Side-chain choices in a minibinder for the arsenical resistance operon repressor

The target is the arsenical resistance operon repressor from Pseudomonadota: MTQSNTKPTPKPSPDHAMSVMKDCIPIFTVLADENRHLILKLLLDNGKMNVNQLTDNLHLSRPAVSHHLKIMLSANAVSVEQIGKERFYGLAMKDEIERLGELVELMRVYCPSGQGG

The starting design is a minibinder of 87 residues: DHPAERGLARVYAGVVAIEEGDEEMYRELFRRFEGRTTIEQFDILIERLEQAIREAEGTDPDRAERLRRHLTIAKGLRLLVEIAENQ

Modelled complex:
Amino acid sequence: MTQSNTKPTPKPSPDHAMSVMKDCIPIFTVLADENRHLILKLLLDNGKMNVNQLTDNLHLSRPAVSHHLKIMLSANAVSVEQIGKERFYGLAMKDEIERLGELVELMRVYCPSGQGG
Amino acid sequence: DHPAERGLARVYAGVVAIEEGDEEMYRELFRRFEGRTTIEQFDILIERLEQAIREAEGTDPDRAERLRRHLTIAKGLRLLVEIAENQ
């Protein structure tokens, strides 16, 4: 009783699995802070926002908000765009979601549970 | 994006169960995840982590602290799925 007839892919090497896991560390780092969750939620709900708009919606100083945005930029969780004289931040999670998908697939191969989805 | 969303709650529940040495939590969560969307699975995981934190507070503070970090990440992963579903 097969749900899928796709052929199995070659089993990835342990070095490749470790590499993919290491590539996901930045997104896990972004997600390990509730203030950064609030920033992501604000951007999801409102679209692009500048630092002052974000700060108005948070219980943080403007320098603290700027610090979080730098972390999130470095992890590709947000992007920044210059509009006139102001910088606006927006969500930019597509590649990170794809990396998480790859990690999910690797854990399915190396995890003893083998549970269907 | 579909493969990334599917299975993510199960993967993270597995990470938690392994780090906490809690095979019973793992089996409970996998049973409760059956037939649920990924968002619903994260809501189940979050609720179970909140319960585990309440049970550990005052008796096993190191476990409670680890579970709080797990809870924070689980909430973030749920938000990530929400973002993916809205794009």
């Amino acid at each position: 009783m097969t749900q899928s007839n796709t052929k199995p892919t070659p089993k990835p090497s342990p070095d490749h699995a470790m590499s993919v896991m290491k590539d996901c560390i930045p997104i896990f780092t972004v997600l390990a802070d509730e203030n950064r969750h609030l920033i992501l939620k604000l951007l999801l709900d409102n679209g692009k926002m500048n630092v002052n708009q974000l700060t108005d919606n948070l219980h943080l100083s403007r320098p603290a908000v700027s610090h979080h945005l730098k972390i999130m930029l470095s992890a590709n969780a947000v992007s920044v765009e210059q509009i006139g004289k102001e910088r606006f931040y927006g969500l930019a999670m597509k590649d990170e979601i794809e990396r998480l998908g790859e990690l999910v697939e690797l854990m399915r191969v190396y995890c003893p549970s083998g549970q269907g989805g | 994006d579909h493969p990334a969303e599917r299975g993510l709650a199960r993967v993270y529940a597995g990470v938690v169960a392994i780090e906490e040495g809690d095979e019973e939590m793992y089996r409970e969560l996998f049973r409760r995840f059956e037939g649920r969307t990924t968002i619903e699975q994260f809501d189940i995981l979050i609720e179970r982590l909140e319960q585990a934190i309440r049970e550990a507070e005052g008796t096993d503070p190191d476990r409670a602290e680890r579970l709080r970090r797990h809870l924070t990440i689980a909430k973030g992963l749920r938000l990530l799925v929400e973002i993916a579903e809205n794009q």

The site is mostly helical and largely hydrophobic. The binder's fourth helix lies across target F28, L31, A32, L40 and L44, meets the more polar D33, H37 and K41, and reaches L91, M93 and I97. The binder's opening loop and first helix cover target I97, V104 and M107. All structures and effects on binding here are computed, so treat them as plausible estimates rather than measurements. Each mutant is made from, and compared with, the best design so far.

What verdict would you give K75S with L79Y? Very unfavourable; predicted binding falls sharply. In the binder's fourth helix, K75 grazes target H37, while L79 rests against target H37 and L40. The mutant cannot be placed reliably on the target. A tyrosine ring may fit badly where leucine sits, but this pair alone cannot tell us which replacement is responsible.

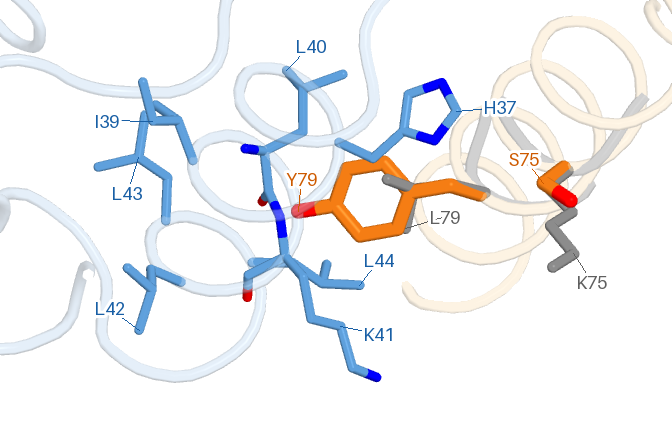
L79Y and K75S are laid onto the earlier design's pose near target H37, L40, K41 and L44, with old side chains gray, new ones orange and target residues blue. Only one of the repeated predictions is pictured each time, with dashes for its possible hydrogen bonds; only those that persist from model to model count as bonds in the text.

Would you expect T72G with I73R to mature affinity? No, predicted affinity erodes severely. Binder T72 lies against target A32 and D33 and makes a backbone hydrogen bond to H37, while binder I73 also touches target A32. No dependable complex emerges for the mutant. Glycine removes packing and can loosen a helix, and arginine brings charge to a nonpolar patch, so either could contribute.

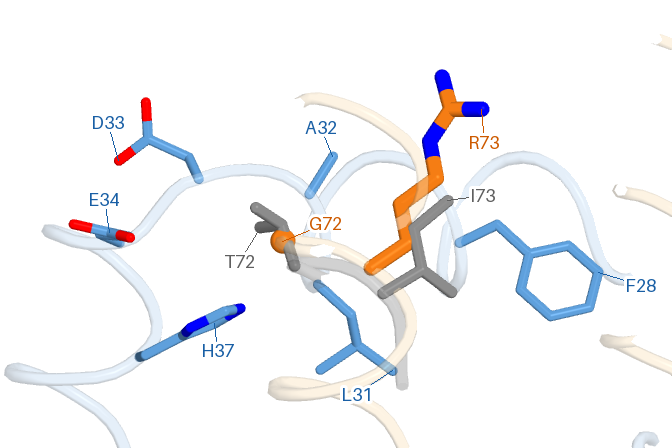
T72G and I73R are shown with target F28, A32, D33 and H37.

Is predicted binding increased, decreased or unchanged by R10M with E82K? Essentially unchanged, and the pair is not kept. Binder position 10, in the first helix, has no stable contact before or after. Binder E82 forms a salt bridge with target K41 and touches L44, and lysine gives up both. Apparently that salt bridge contributes little, as is common for charge pairs exposed to water.

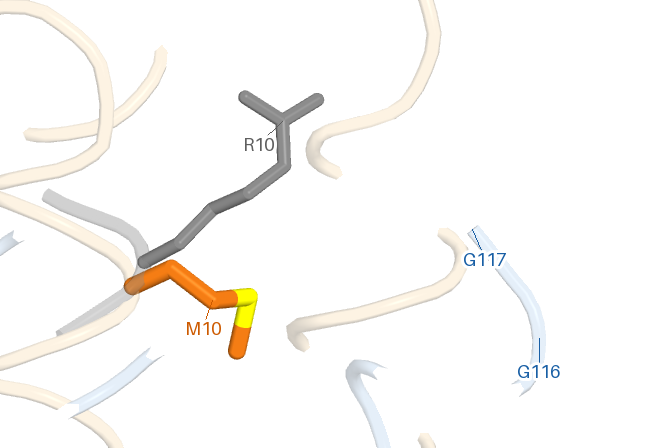
R10M is shown with target G116 and G117.

How would you judge L77I? Unfavourable; modelled binding goes down. From the fourth helix, binder L77 reaches target F28 and L31, whereas isoleucine reaches only F28. The two side chains have the same atoms, but isoleucine branches closer to the backbone, which probably keeps it from spanning this patch.

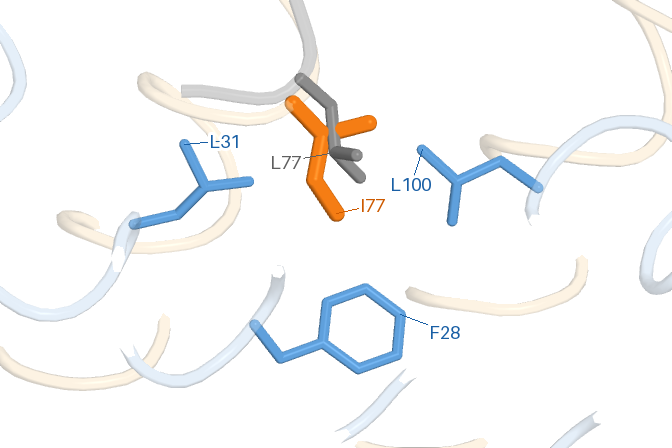
L77I is shown with target F28, L31 and L100.

Should L79Y alone be expected to mature affinity? No, computed affinity drops steeply. Leucine's fit against target H37 and L40 gives way to a complex too uncertain to interpret. This replacement is therefore enough to cause the kind of loss seen with K75S alongside it. The likely difficulty is a broad, rigid ring in a space suited to a branched aliphatic chain.

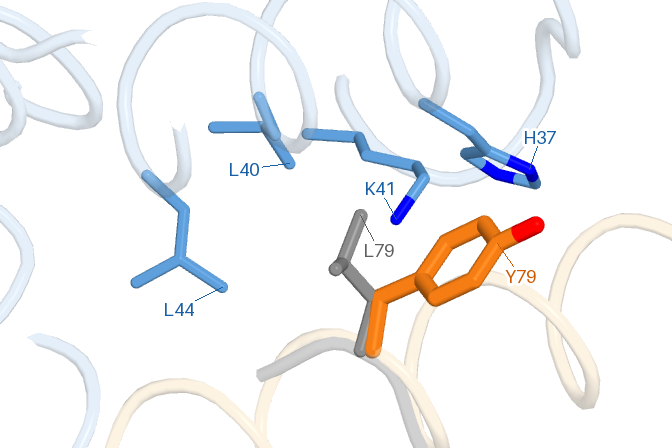
L79Y is shown with target H37, L40, K41 and L44.

Does G7I with G76I raise predicted binding, lower it or leave it alone? It lowers it greatly. Binder G7, in the opening loop, brushes target V104, and binder G76, in the fourth helix, brushes target L31 and H37. With both isoleucines, the binder finds no convincing position. Glycine can mark a place where backbones approach too closely to admit a large side chain, and that could apply to either position.

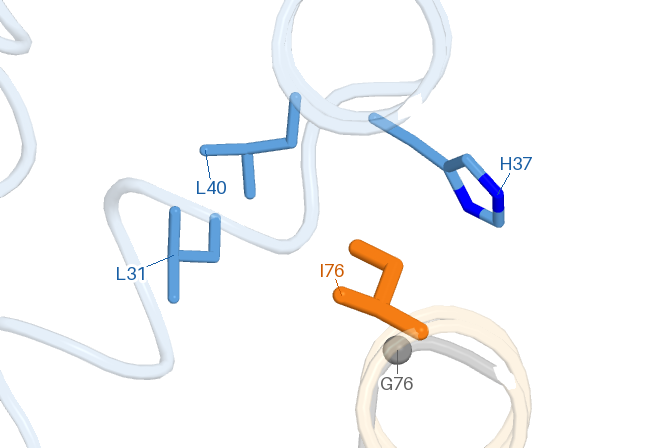
G76I is shown with target L31, H37 and L40.

What is your verdict on L80Y with N86Y? Unfavourable; predicted binding declines. Binder L80 sits against target M93 and I97. Tyrosine leaves M93, touches I97 and L100, and hydrogen bonds to the I97 backbone. Near the end of the same helix, binder Y86 firms up a marginal contact with target L44. These gains make the decline hard to explain, though losing M93 or accommodating the rings may cost more than they return.

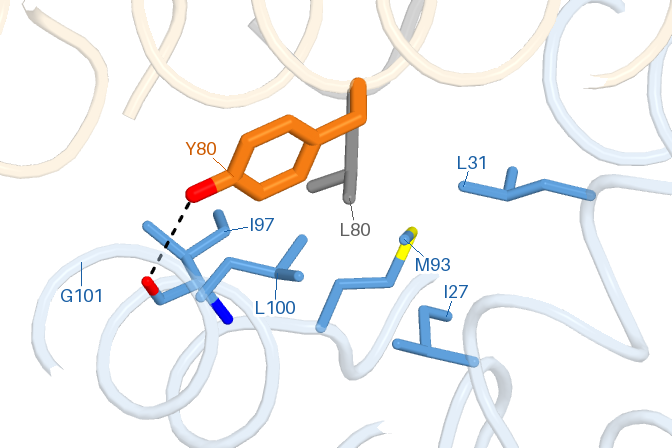
L80Y is shown with target L31, M93, I97 and L100.

Would you predict G7L with L79F to be affinity-maturing? No, modelled affinity is much weaker. The light touch of binder G7 on target V104 and the packing of binder L79 on target H37 and L40 can no longer be assessed, because the mutant's placement is unreliable. Phenylalanine lacks tyrosine's hydroxyl, so the result fits the idea that the ring itself is troublesome, although G7L may also hurt.

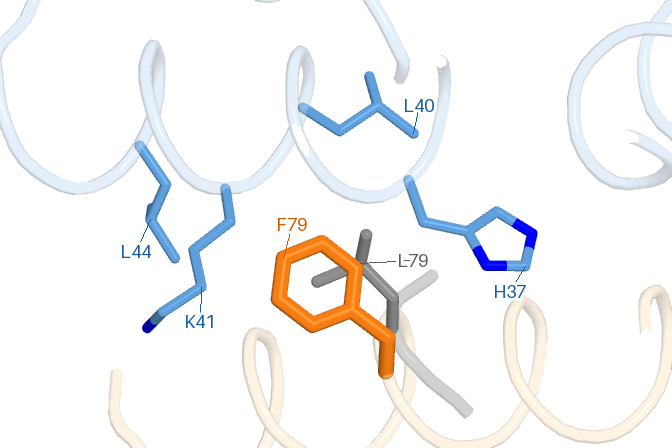
L79F is shown with target H37, L40, K41 and L44.

How would you classify predicted binding after H2S with T72G? Decreased. Binder position 2, in the opening loop, makes no lasting contact either way. Binder G72 retains the backbone hydrogen bond to target H37 but loses threonine's packing on A32 and D33, the likelier cause. Since this complex holds together, I73R probably accounts for much of the larger loss when it accompanies T72G.

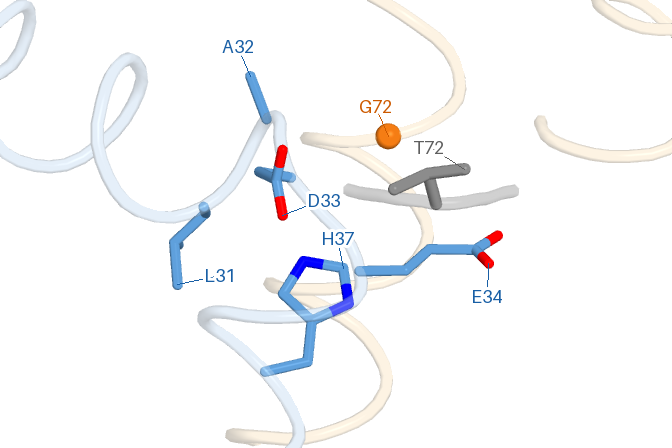
T72G is shown with target A32, D33 and H37.

What verdict does E5L deserve? Very favourable; predicted binding rises sharply. Glutamate in the binder's opening loop has no regular partner, whereas leucine settles against target I97 and L100. Binder L80 now reaches target L100 too. Exchanging a charge for a nonpolar side chain plausibly shields this hydrophobic patch from water and joins the loop's contacts to those of the fourth helix. This mutant replaces the start as the best design so far.

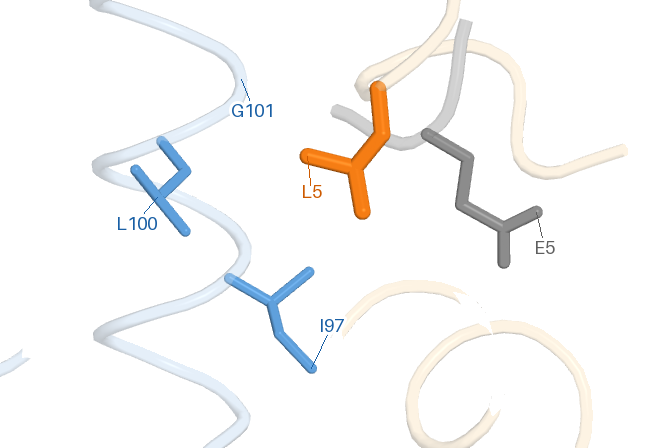
E5L is shown with target I97, L100 and G101.

Would you expect L80R to mature affinity? No, it erodes predicted affinity badly. Binder L80 now lies among target L31, M93, I97 and L100. Arginine keeps L31 and M93 and forms a salt bridge with target E96, but abandons I97 and L100. The charge pair apparently cannot repay the lost packing and the cost of bringing a charge into nonpolar surroundings.

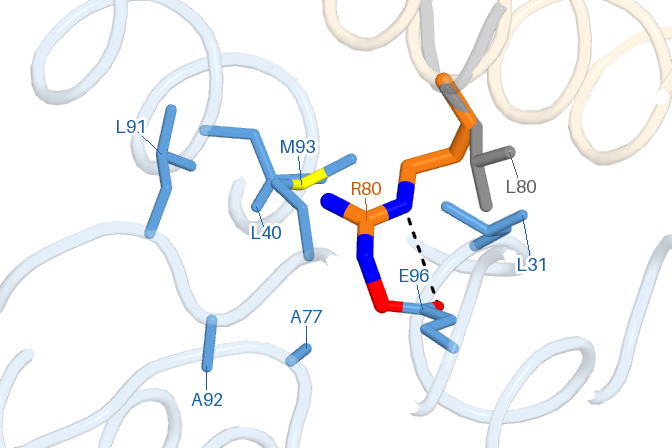
L80R is shown with target L31, M93 and E96.

Is modelled binding higher, lower or the same for R10F with F33Y? Lower. Binder R10 has no stable target contact, and phenylalanine merely skims G117 at the target's end. Binder position 33, in the second helix, engages the target with neither ring. The contacts do not explain this loss.

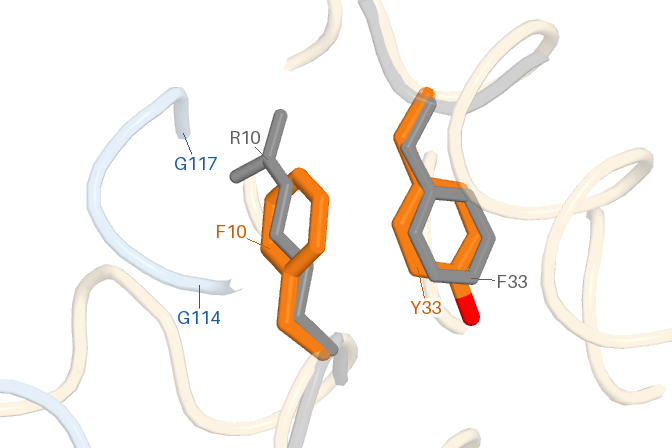
R10F and F33Y are shown with target G114 and G117.

How would you judge E19M with N86A? Favourable; computed binding goes up. Binder position 19, in the first helix, has no persistent contact in either form, and position 86 only grazes target L44 before and after. Elsewhere, binder R10 gains a contact with target Q115. Alanine suits a helix better than asparagine and may steady it, but the contacts offer no clear explanation, and neither replacement can take sole credit. Both are carried forward with E5L.

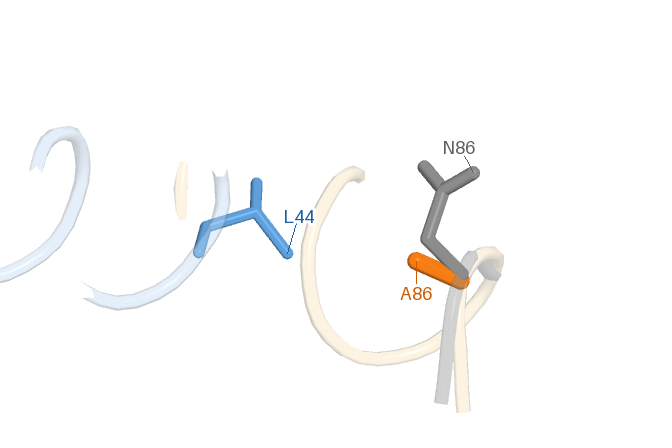
N86A is shown with target L44.

Is I73Y with G76E expected to be affinity-maturing? No, predicted affinity falls a long way. In the best design so far, binder I73 meets target F28 and A32, while binder G76 lies just against target L31 and H37. The mutant yields no trustworthy arrangement. Glutamate adds bulk and charge where there was no side chain, and tyrosine may crowd target F28; their effects cannot be separated here.

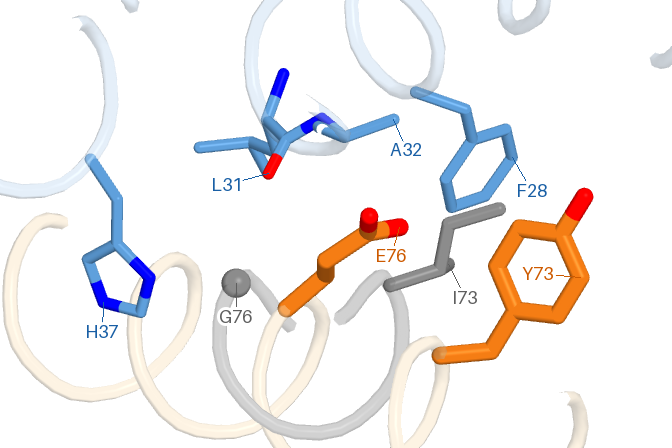
G76E and I73Y are shown with target F28, L31, A32 and H37.

Is predicted binding increased, decreased or unchanged by Y26H with L79H? Greatly decreased. In the second helix, replacing binder Y26 removes a hydrogen bond to target Q115, and binder R10 loses that partner too. Binder H79 keeps target H37 but loses L40, and a new contact between binder L80 and target I27 does not rescue the mutant. Both replacements may matter, but once more a ring at 79 accompanies a large loss.

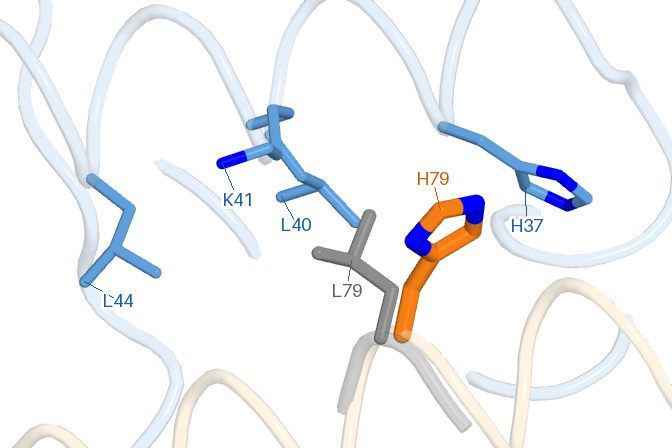
L79H is shown with target H37, L40, K41 and L44.

What verdict would you give G76L alone? Very unfavourable; modelled binding plunges. Glycine makes only glancing contact with target L31 and H37, yet with leucine the binder has no credible placement. Together with the isoleucine and glutamate mutants, this suggests that the fourth helix passes too near the target for a large side chain here, whether nonpolar or charged.

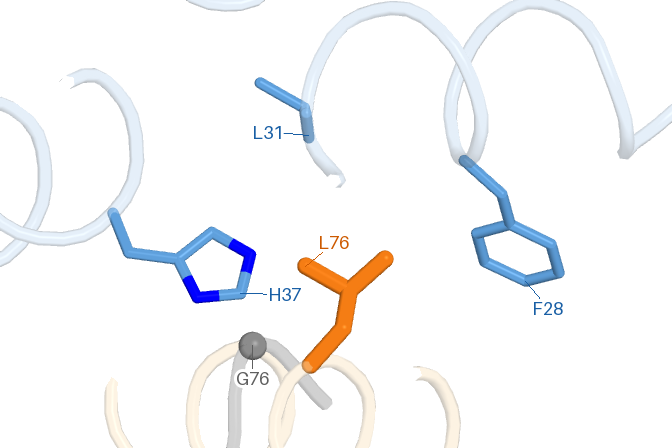
G76L is shown with target F28, L31 and H37.

Would you expect V15I with I73M to mature affinity? Yes, predicted affinity improves. Binder M73 keeps isoleucine's contacts with target F28 and A32 and adds L31. Binder position 15, in the first helix, has no steady partner either way. Meanwhile binder L8 gains target L100, and binder R10 loses target Q115. Methionine may offer reach without arginine's charge or tyrosine's rigid bulk, although V15I could contribute within the binder. Both join the best design so far.

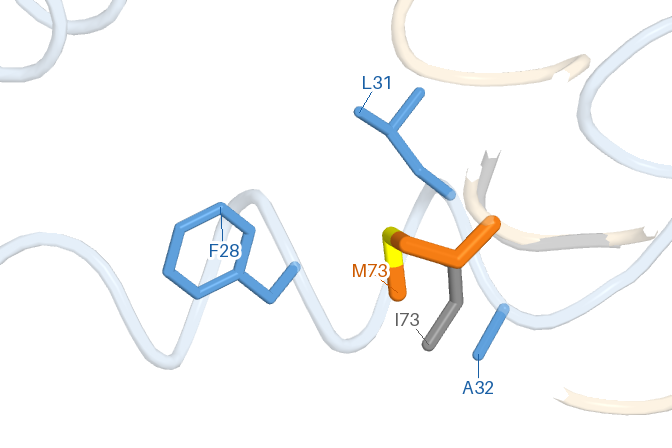
I73M is shown with target F28, L31 and A32.

How would you classify predicted binding after T72V? About unchanged, so threonine stays. Binder T72 rests on target A32 and D33, and valine keeps both while adding E34. Valine has nearly the same shape, with a methyl in place of the hydroxyl. Set beside the glycine mutants, this suggests that a small branched side chain matters more here than its polarity.

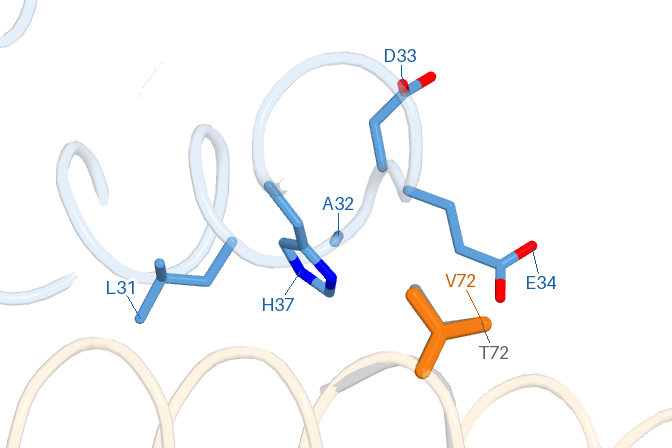
T72V is shown with target A32, D33 and E34.

The best design overall, predicted to bind far better than the start, carries E5L, V15I, E19M, I73M and N86A: DHPALRGLARVYAGIVAIMEGDEEMYRELFRRFEGRTTIEQFDILIERLEQAIREAEGTDPDRAERLRRHLTMAKGLRLLVEIAEAQ

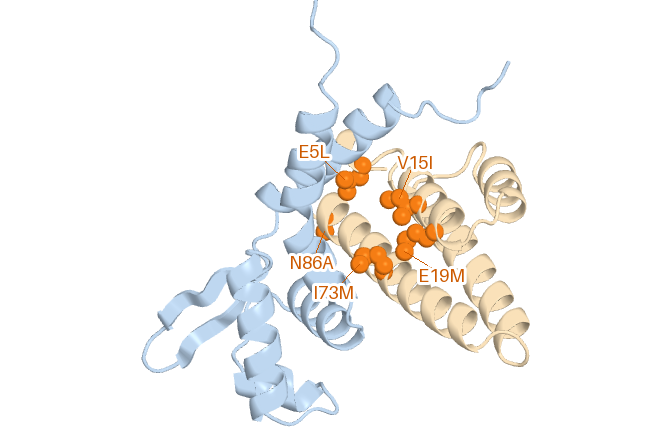
The whole final complex is shown with the target pale blue, the binder pale orange and the side chains that differ from the start as orange spheres.

What, then, does this target want from a binder? The predictions favour a closely fitted nonpolar face on the fourth helix. Binder M73 and L77 cover target F28 and L31; binder L79 meets target H37, L40 and K41; and binder L80, I83 and A84 together extend the surface across target L44, L91, M93 and I97. From the other end of the binder, L5, L8 and V11 cover target I97, L100, V104 and M107, with leucine at 5 giving the clearest gain from a single replacement.

Within that face, the predictions favour leucine at binder positions 77, 79 and 80, glycine at 76, threonine or valine at 72, and probably a flexible nonpolar chain such as methionine at 73. They argue against bulk at 76, rings at 79, isoleucine at 77 and arginine at 80. With less certainty, because the replacements come in pairs, they also discourage glycine at 72, arginine or tyrosine at 73, and tyrosine at 80. Salt bridges seem secondary: the one to target K41 appears dispensable, and one to target E96 is a poor trade for hydrophobic packing.